The starting design is an antibody Fv modelled against a helix and a neighbouring strand of a putative bacterial pterin-4-alpha-carbinolamine dehydratase. The structures, and the binding outcomes drawn from them, are computed rather than measured.

Target: MQCNLASKECIPCKGDVPPLAEKELADLLENLGNSWEVAEGKKLTKEYKFGNFREALAFTNRVGELAESQGHHPEIHLAWGRVKLVIRTHKIDGLTESDFILAAKADQLPR

Starting design: VH: EVKLLESGGGLVKPGGSLKLSCTASGITIENHGMSWVRQIPEKRLEWVASIWPGGGTDYPDSVAGRFTISRDNVRNILYLQMSSLRSEDTALYYCARIYRLEYWGQGTLVTVSS VL: DIVMTQAAFSNPVTLGTSASISCRSTKSVLNSYGITLLYWYLQKPGQSPQLLIYQASNRASGVPNRFSSSGSGTDFTLRISRVEAEDVGVYYCAQRIGLRYTFGGGTKLEIK

The predicted pose of the binder on its target:
Amino acid sequence: MQCNLASKECIPCKGDVPPLAEKELADLLENLGNSWEVAEGKKLTKEYKFGNFREALAFTNRVGELAESQGHHPEIHLAWGRVKLVIRTHKIDGLTESDFILAAKADQLPR
Amino acid sequence: EVKLLESGGGLVKPGGSLKLSCTASGITIENHGMSWVRQIPEKRLEWVASIWPGGGTDYPDSVAGRFTISRDNVRNILYLQMSSLRSEDTALYYCARIYRLEYWGQGTLVTVSS
Amino acid sequence: DIVMTQAAFSNPVTLGTSASISCRSTKSVLNSYGITLLYWYLQKPGQSPQLLIYQASNRASGVPNRFSSSGSGTDFTLRISRVEAEDVGVYYCAQRIGLRYTFGGGTKLEIK
């Protein structure tokens, strides 16, 4: 029985959102799962694989629409057969719960 | 493919020091948390150190103040510096990736004996 | 610290029948995000531990579906249906609340 991260909404960054403590990050990362990594201690990253460029592009567009709906925007690195997402909270140079919420919603998108 | 290889074990006298290494390939240890777990032969597994992606560390009371986990992110090597060694530290020492401990090395044996 | 308790031996089983291995914790291993941080490992003779079950109920990659785990709170059971010869070894449960891992003493699976 898991906390349903994907059902939550991203909170717009308005400044004074504190960064998560390391043990909170660990619990959120294990809750999130699905091959997400933490780069440089402050970015969530995951690469999705596809059979061709067209499929990767379609997924990229779905992520873009999700990001707009949540007001929280990842870097999206599109290549033939691959999409890499990089999610972080720029204002705090680190990670917040909203980063994990966006990641969980991205994992639910059709591929 | 993920591979972890421990080294640096050996025989050491009580009160001595030893530094273990874990060479990793197929993963970037900076981007994943890592742990040292030891096993007394044919007995229990015991966690002895962790380092997570942000660089924070933690230790159980049994080794706190005597063991230090660290890493060289350029060479992709995890370390365990052990000091003030006791006979109860005799064990096979594994490195493993957290949080699920899903990848383990083969271990390196540390024997603390007078 | 959370103490994990297992019996040292399972009841011997006949190949092709089921086995159950119990694990008990002194405190709940449910985290604040609703995830039960309970893990099962198999150590076959001469090998490093291998992950079987994570988060109380999820099978690790490559683990056959005859392995399953159930339980909640402080009482957990690993079940092996249709036990095979390669299932021989020592089964450990573990928890990692607060990133502090503790392991049960291990339960040796024996075949009649």
């Amino acid at each position: 029985m898991q906390c349903n991260l994907a059902s939550k909404e991203c909170i717009p960054c308005k400044g004074d959102v504190p960064p998560l403590a390391e043990k909170e990050l660990a619990d959120l990362l294990e809750n999130l799962g699905n091959s997400w990594e933490v780069a440089e201690g402050k970015k969530l990253t995951k690469e999705y694989k596809f059979g061709n460029f067209r499929e990767a592009l379609a997924f990229t567009n779905r992520v873009g629409e999700l990001a707009e709906s949540q007001g929280h925007h990842p870097e999206i690195h599109l290549a033939w057969g691959r999409v890499k997402l990089v999610i972080r909270t720029h204002k705090i140079d680190g990670l917040t719960e909203s980063d994990f919420i966006l990641a969980a919603k991205a994992d639910q998108l059709p591929r | 493919e993920v591979k972890l290889l421990e080294s640096g074990g050996g025989l050491v006298k009580p009160g001595g020091s030893l530094k273990l290494s874990c060479t990793a390939s197929g993963i970037t240890i900076e981007n994943h948390g890592m742990s040292w777990v030891r096993q007394i032969p044919e007995k229990r597994l015991e966690w002895v150190a962790s380092i997570w992606p942000g660089g924070g560390t933690d230790y159980p009371d049994s080794v706190a103040g005597r063991f230090t986990i660290s890493r060289d992110n350029v060479r992709n090597i995890l370390y365990l510096q052990m000091s003030s060694l006791r006979s109860e530290d005799t064990a096979l020492y594994y490195c493993a990736r957290i949080y699920r401990l899903e990848y383990w090395g083969q271990g390196t044996l540390v024997t603390v004996s007078s | 610290d959370i103490v994990m308790t297992q019996a040292a031996f399972s009841n011997p089983v006949t190949l092709g029948t089921s086995a159950s291995i119990s694990c008990r914790s002194t405190k709940s291993v449910l985290n604040s995000y609703g995830i039960t941080l309970l893990y099962w490992y198999l150590q076959k003779p001469g090998q490093s531990p291998q992950l079987l079950i994570y988060q109380a109920s999820n099978r690790a990659s490559g683990v056959p579906n005859r392995f399953s785990s159930s339980g909640s709170g402080t009482d957990f059971t690993l079940r092996i249906s249709r036990v095979e010869a390669e299932d021989v070894g020592v089964y450990y449960c573990a928890q990692r609340i607060g990133l502090r891992y503790t392991f049960g003493g291990g339960t040796k699976l024996e075949i009649k």

Numbering is sequential along each chain, and HC and LC mark the binder's heavy and light chains. On the helix, target Glu30 forms hydrogen bonds with LC Tyr39 and Gln55, while LC Arg96 makes salt bridges to target Asp27 and Glu30. HC Tyr99 and LC Tyr33 lie along this helix, and the HC Gly56 backbone bonds to target Glu22 at its start. On the strand, HC Asn31 pairs backbones with target Val38, and HC His32 hydrogen-bonds to target Glu37. This design is the initial baseline.

The first step combines HC p.Asn31Arg, p.Pro53Glu and p.Gly56Ala with LC p.Asn31Phe, and is predicted to diminish binding sharply. In the baseline, HC Asn31 and Pro53 both rest against target Val38. Long, charged replacements may suit that nonpolar contact poorly, but the variant cannot be placed reliably, and no single mutation can be blamed.

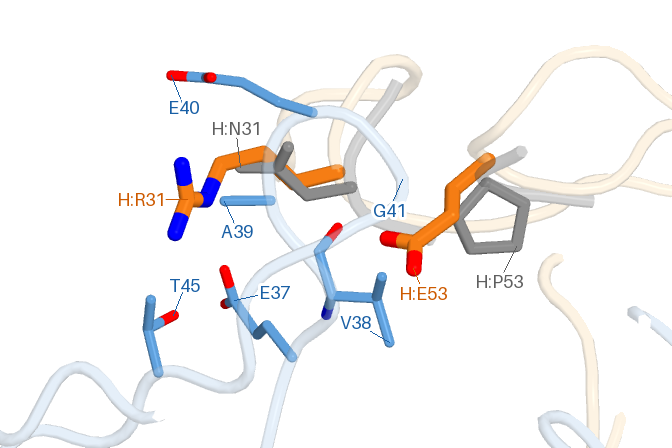
HC p.Asn31Arg and p.Pro53Glu are overlaid on the baseline pose, with old side chains gray, new ones orange and target residues, including Glu37 to Gly41, blue. The close-ups each come from a single predicted structure, whose polar contacts are dashed; some don't hold up in repeat predictions, and the text doesn't count them.

A large predicted loss follows from HC p.Arg100Phe with LC p.Ile35Asn and p.Leu37Lys. Beforehand, LC Ile35 packs against target Asn31, while HC Arg100 and LC Leu37 only graze the surface around target Glu30. No dependable pose emerges afterwards, so the cause remains open.

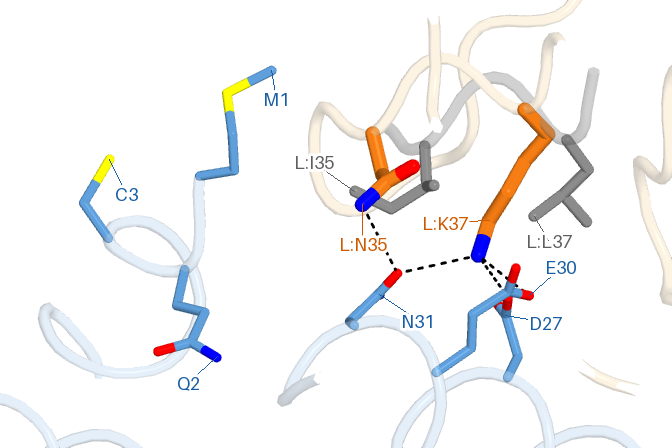
LC p.Leu37Lys and p.Ile35Asn appear with target Asp27, Glu30 and Asn31.

Pairing LC p.Ile35Leu with p.Arg96His is predicted to diminish binding. The leucine keeps the contact with target Asn31 and adds target Gln2 and Glu30. The histidine, however, loses the salt bridges to target Asp27 and Glu30, and LC Tyr39 stops packing against the latter. A shorter, mostly neutral side chain probably serves this acidic patch less well than arginine.

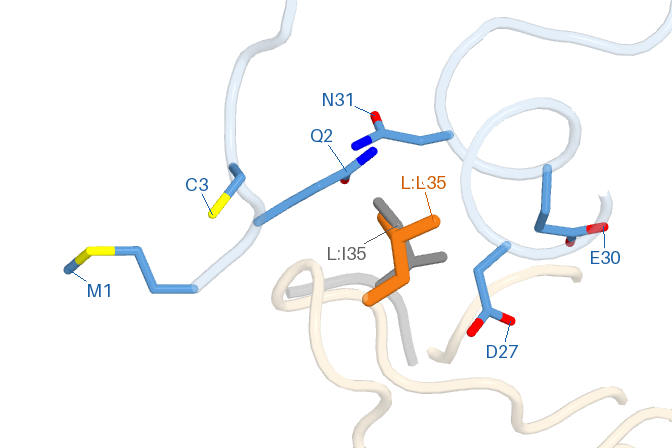
LC p.Ile35Leu is shown near target Gln2, Glu30 and Asn31.

With HC p.Gly56Arg and p.Asp58Asn plus LC p.Ile35Pro and p.Tyr39Gln, predicted binding falls steeply. The mutations remove the tyrosine that both packs against and hydrogen-bonds to target Glu30, along with the isoleucine beside target Asn31. Losing the tyrosine may matter, although the new pose is too uncertain to confirm it.

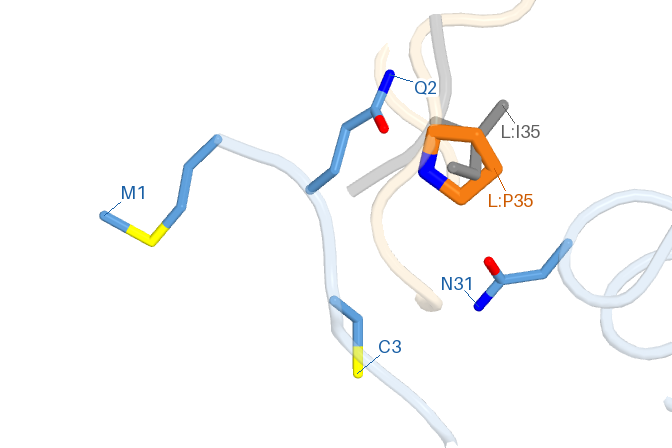
LC p.Ile35Pro is drawn with target Met1, Gln2, Cys3 and Asn31.

The next step, HC p.Gly56Asn with LC p.Asn31Arg and p.Tyr39Asp, is expected to diminish binding greatly. Aspartate puts a negative charge where LC Tyr39 meets target Glu30, plausibly exchanging a hydrogen bond for repulsion. This inference rests on the baseline contacts, since the variant has no trustworthy placement.

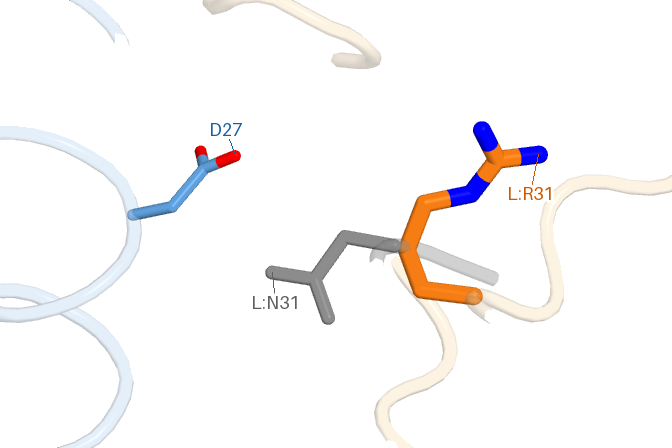
LC p.Asn31Arg is superimposed on the baseline pose beside target Asp27.

Together, HC p.Asn31Asp and p.Gly56His leave predicted binding about level. The aspartate loses hold of target Val38 and Ala39, whereas the histidine maintains a hydrogen bond to target Glu22. New contacts may compensate: HC Trp52 reaches target Lys23, and LC Tyr33 reaches target Lys8 and Leu20. Neither mutation is kept.

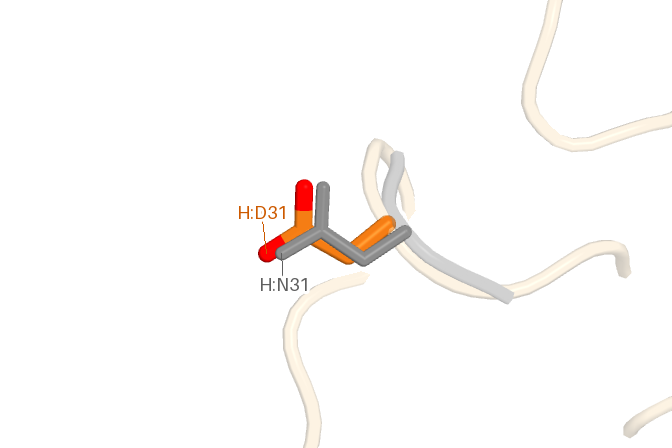
HC p.Asn31Asp is shown with the old binder laid onto the new pose and no target residue near enough to draw.

Modelled binding diminishes with HC p.Pro53Tyr and p.Gly54Gln plus LC p.Leu37Gly. The tyrosine retains target Val38, both new HC side chains meet target Gly41, and HC Arg100 gains a backbone hydrogen bond to target Glu30. The glycine gives up only marginal contact with target Asp27 and Glu30, so the contacts do not explain the decline.

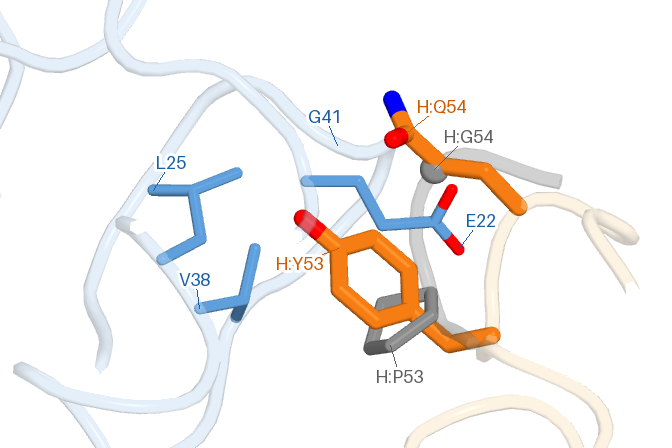
HC p.Pro53Tyr and p.Gly54Gln appear with target Glu22, Leu25, Val38 and Gly41.

Combining HC p.Gly56Pro with LC p.Leu37Asp and p.Arg96Tyr is predicted to diminish binding severely. The arginine that pairs with target Asp27 and Glu30 disappears, and an acid arrives near the same carboxylates. Proline could also disturb the backbone that bonds to target Glu22. Without a credible pose, both explanations remain tentative.

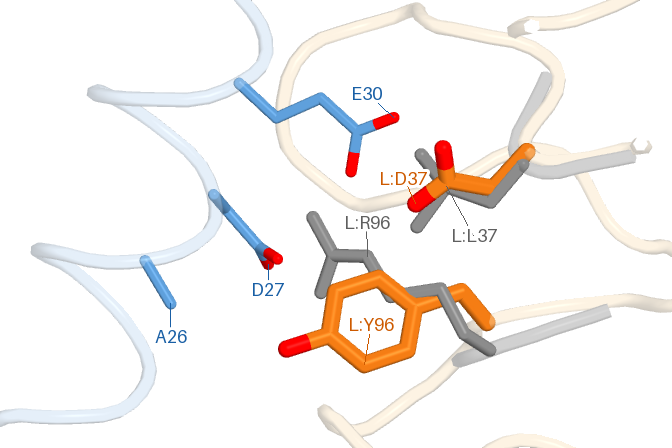
LC p.Arg96Tyr and p.Leu37Asp are overlaid on the baseline pose near target Ala26, Asp27 and Glu30.

Combining HC p.Glu30Ser and p.Tyr99Leu with LC p.Ile35Thr is predicted to boost binding. Leucine covers target Ala26, Leu29 and Glu30 as tyrosine does, while threonine sits more loosely against target Asn31 than isoleucine. Serine removes a negative charge near target Glu40, perhaps easing repulsion, but the contacts offer no clear cause. All three mutations enter the baseline.

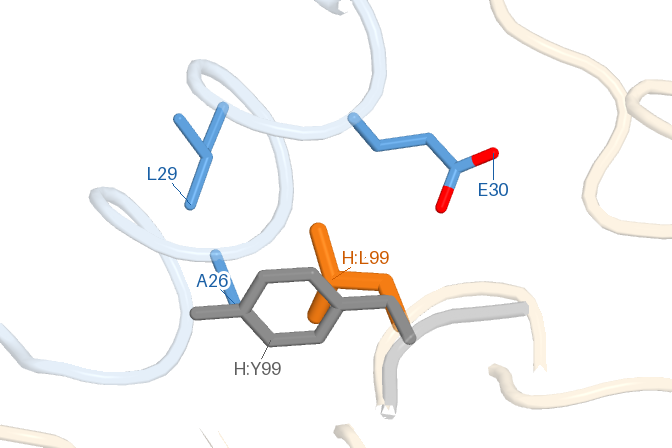
HC p.Tyr99Leu is shown against target Ala26, Leu29 and Glu30.

On this baseline, HC p.Ser30Gln and p.Asn31Ile greatly diminish predicted binding. HC Asn31 hydrogen-bonds to target Glu37 and pairs backbones with target Val38, whereas isoleucine keeps only packing against the glutamate. The glutamine finds no steady partner, and HC Pro53 also leaves target Val38. A loosened hold on the strand seems to outweigh a new hydrogen bond between LC Thr35 and target Asn31.

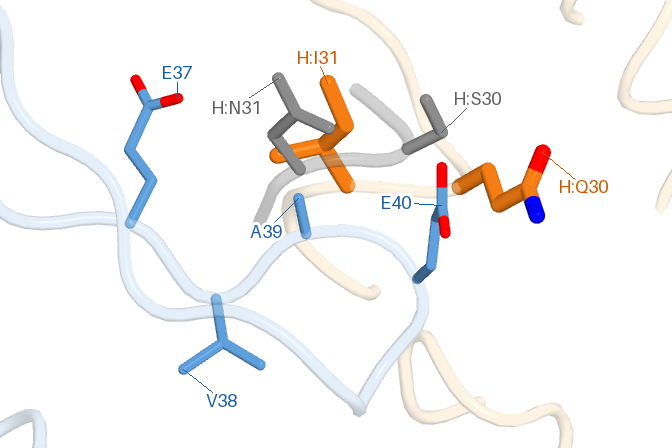
HC p.Asn31Ile and p.Ser30Gln are drawn beside target Glu37 to Glu40.

A step comprising HC p.Leu99Val and LC p.Asn31Lys, p.Tyr33His and p.Leu37Asn is expected to diminish binding. Valine no longer reaches target Ala26. The lysine and histidine lose target Asp27, although LC Asn37 and Ser32 now hydrogen-bond to it. Perhaps more importantly, target Glu30 loses its salt bridge with HC Arg100 and its hydrogen bonds with LC Gln55.

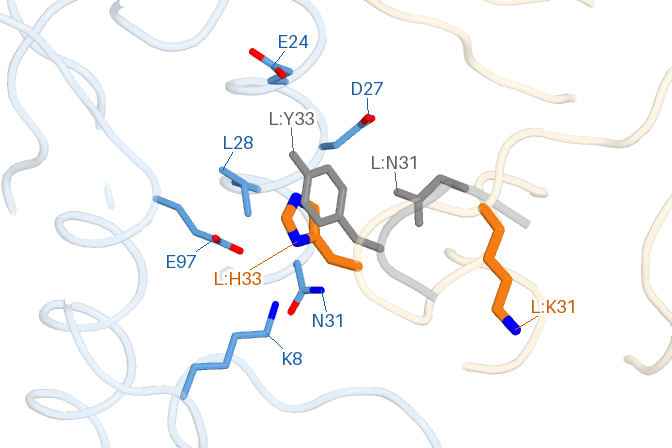
LC p.Tyr33His and p.Asn31Lys appear with target residues including Asp27, Leu28 and Asn31.

Predicted binding receives a boost from HC p.Arg100Leu and p.Glu102Asp. Leucine replaces the salt bridge to target Glu30 with packing, and neither acid at HC position 102 has a steady contact. LC Thr35 gains a hydrogen bond to target Asn31, while some packing against target Val38 and Glu30 is lost elsewhere. These exchanges do not readily explain the gain. The pair joins the baseline.

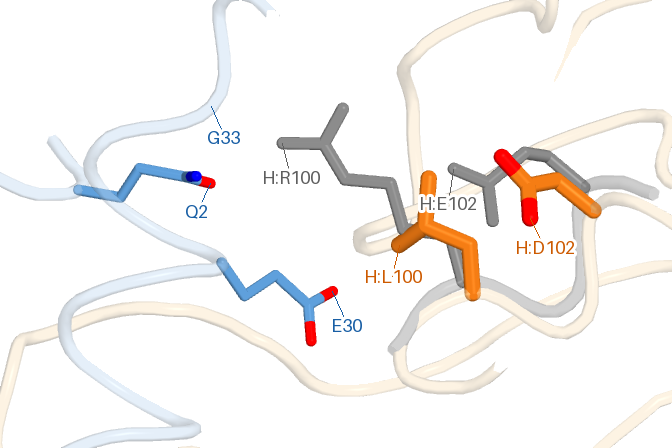
HC p.Arg100Leu and p.Glu102Asp are shown with target Gln2, Glu30 and Gly33.

Next, HC p.Gly54Leu, p.Gly56Glu and p.Leu100Arg with LC p.Leu37Val are predicted to boost binding. Where HC Gly54 merely brushes target Gly41, leucine packs against target Glu22, Leu25 and Gly41. HC residues 54 to 56 all form backbone hydrogen bonds with target Glu22, which may offset the nearby like charge of HC Glu56. The restored arginine regains its salt bridge to target Glu30, the valine stays peripheral, and LC Arg96 loses its bridge to target Asp27. All four mutations are carried forward, their separate contributions unresolved.

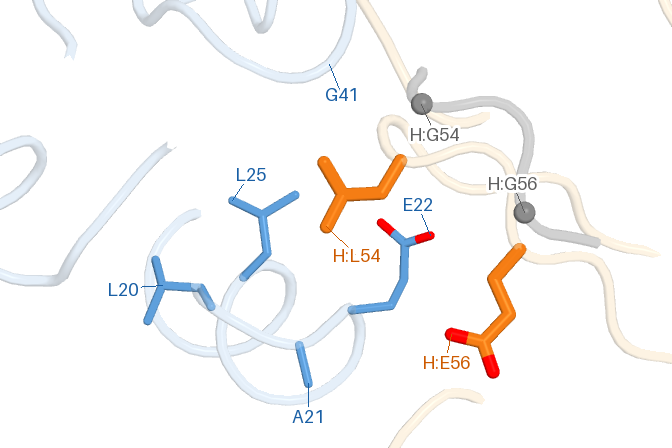
HC p.Gly54Leu and p.Gly56Glu are drawn near target Glu22, Leu25 and Gly41.

Computed binding is essentially unchanged by HC p.Leu101Phe with LC p.Leu30Val and p.Ile97His. None of these positions touches the target steadily, before or after. Elsewhere, gains at target Ala26 may balance losses at target Leu25 and Asn34. The baseline stands.

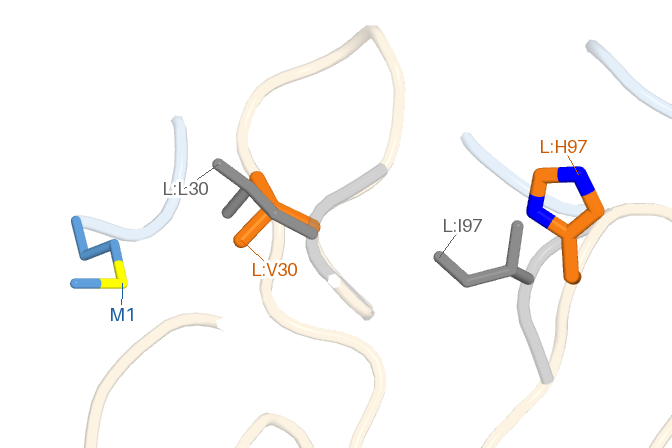
LC p.Leu30Val and p.Ile97His appear with target Met1.

Introducing LC p.Asn31Trp, p.Tyr54Arg, p.Ser57Gly and p.Asn58Glu is predicted to diminish binding markedly. Tryptophan still packs against target Asp27 but loses the asparagine's hydrogen bond, and LC positions 57 and 58 lose faint contact with target Gln2. Although the framework arginine adds a salt bridge to target Glu30, HC packing against target Leu25 and Asn34 is reduced, suggesting a disturbance across the interface.

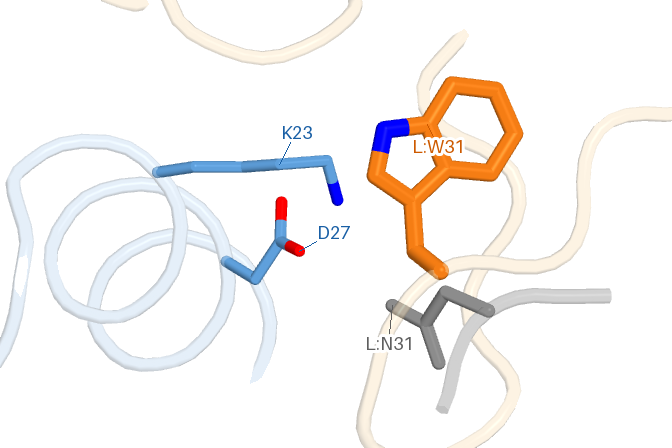
LC p.Asn31Trp is shown beside target Lys23 and Asp27.

The best design overall comes from the thirteenth step and is predicted to bind far better than the start, with a confidently modelled interface. It carries HC p.Glu30Ser, p.Gly54Leu, p.Gly56Glu, p.Tyr99Leu and p.Glu102Asp, together with LC p.Ile35Thr and p.Leu37Val.

Final design: VH: EVKLLESGGGLVKPGGSLKLSCTASGITISNHGMSWVRQIPEKRLEWVASIWPLGETDYPDSVAGRFTISRDNVRNILYLQMSSLRSEDTALYYCARILRLDYWGQGTLVTVSS VL: DIVMTQAAFSNPVTLGTSASISCRSTKSVLNSYGTTVLYWYLQKPGQSPQLLIYQASNRASGVPNRFSSSGSGTDFTLRISRVEAEDVGVYYCAQRIGLRYTFGGGTKLEIK

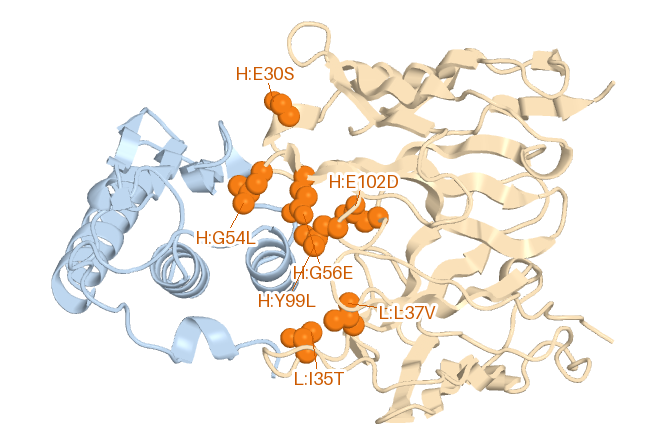
The final complex shows the target in pale blue and the binder in pale orange, with side chains that differ from the start as orange spheres.

The predictions favor a binder that surrounds target Glu30 with positive charges and hydrogen-bonding groups: LC Arg96, Tyr39 and Gln55, supported by HC Arg100, where leucine is also tolerated. Nearby, they favor small polar side chains, with LC Asn31 bonding to target Asp27, LC Thr35 to target Asn31 and HC Asp102 to target Asn34. Packing along the helix comes from aliphatic HC Leu54 and Leu99 and aromatic HC Trp52 and LC Tyr33. Backbone hydrogen bonds complete the site, joining HC residues 54 to 56 to target Glu22 and HC Asn31 to target Val38.

The predictions disfavor combinations that replace LC Arg96, Tyr39 or Asn31, replace HC Pro53, or put arginine or isoleucine at HC position 31. Because every step changes several residues, these preferences are inferred from groups of mutations. Added contacts alone do not assure a predicted gain, particularly when the existing bonds around target Glu30 are lost in exchange.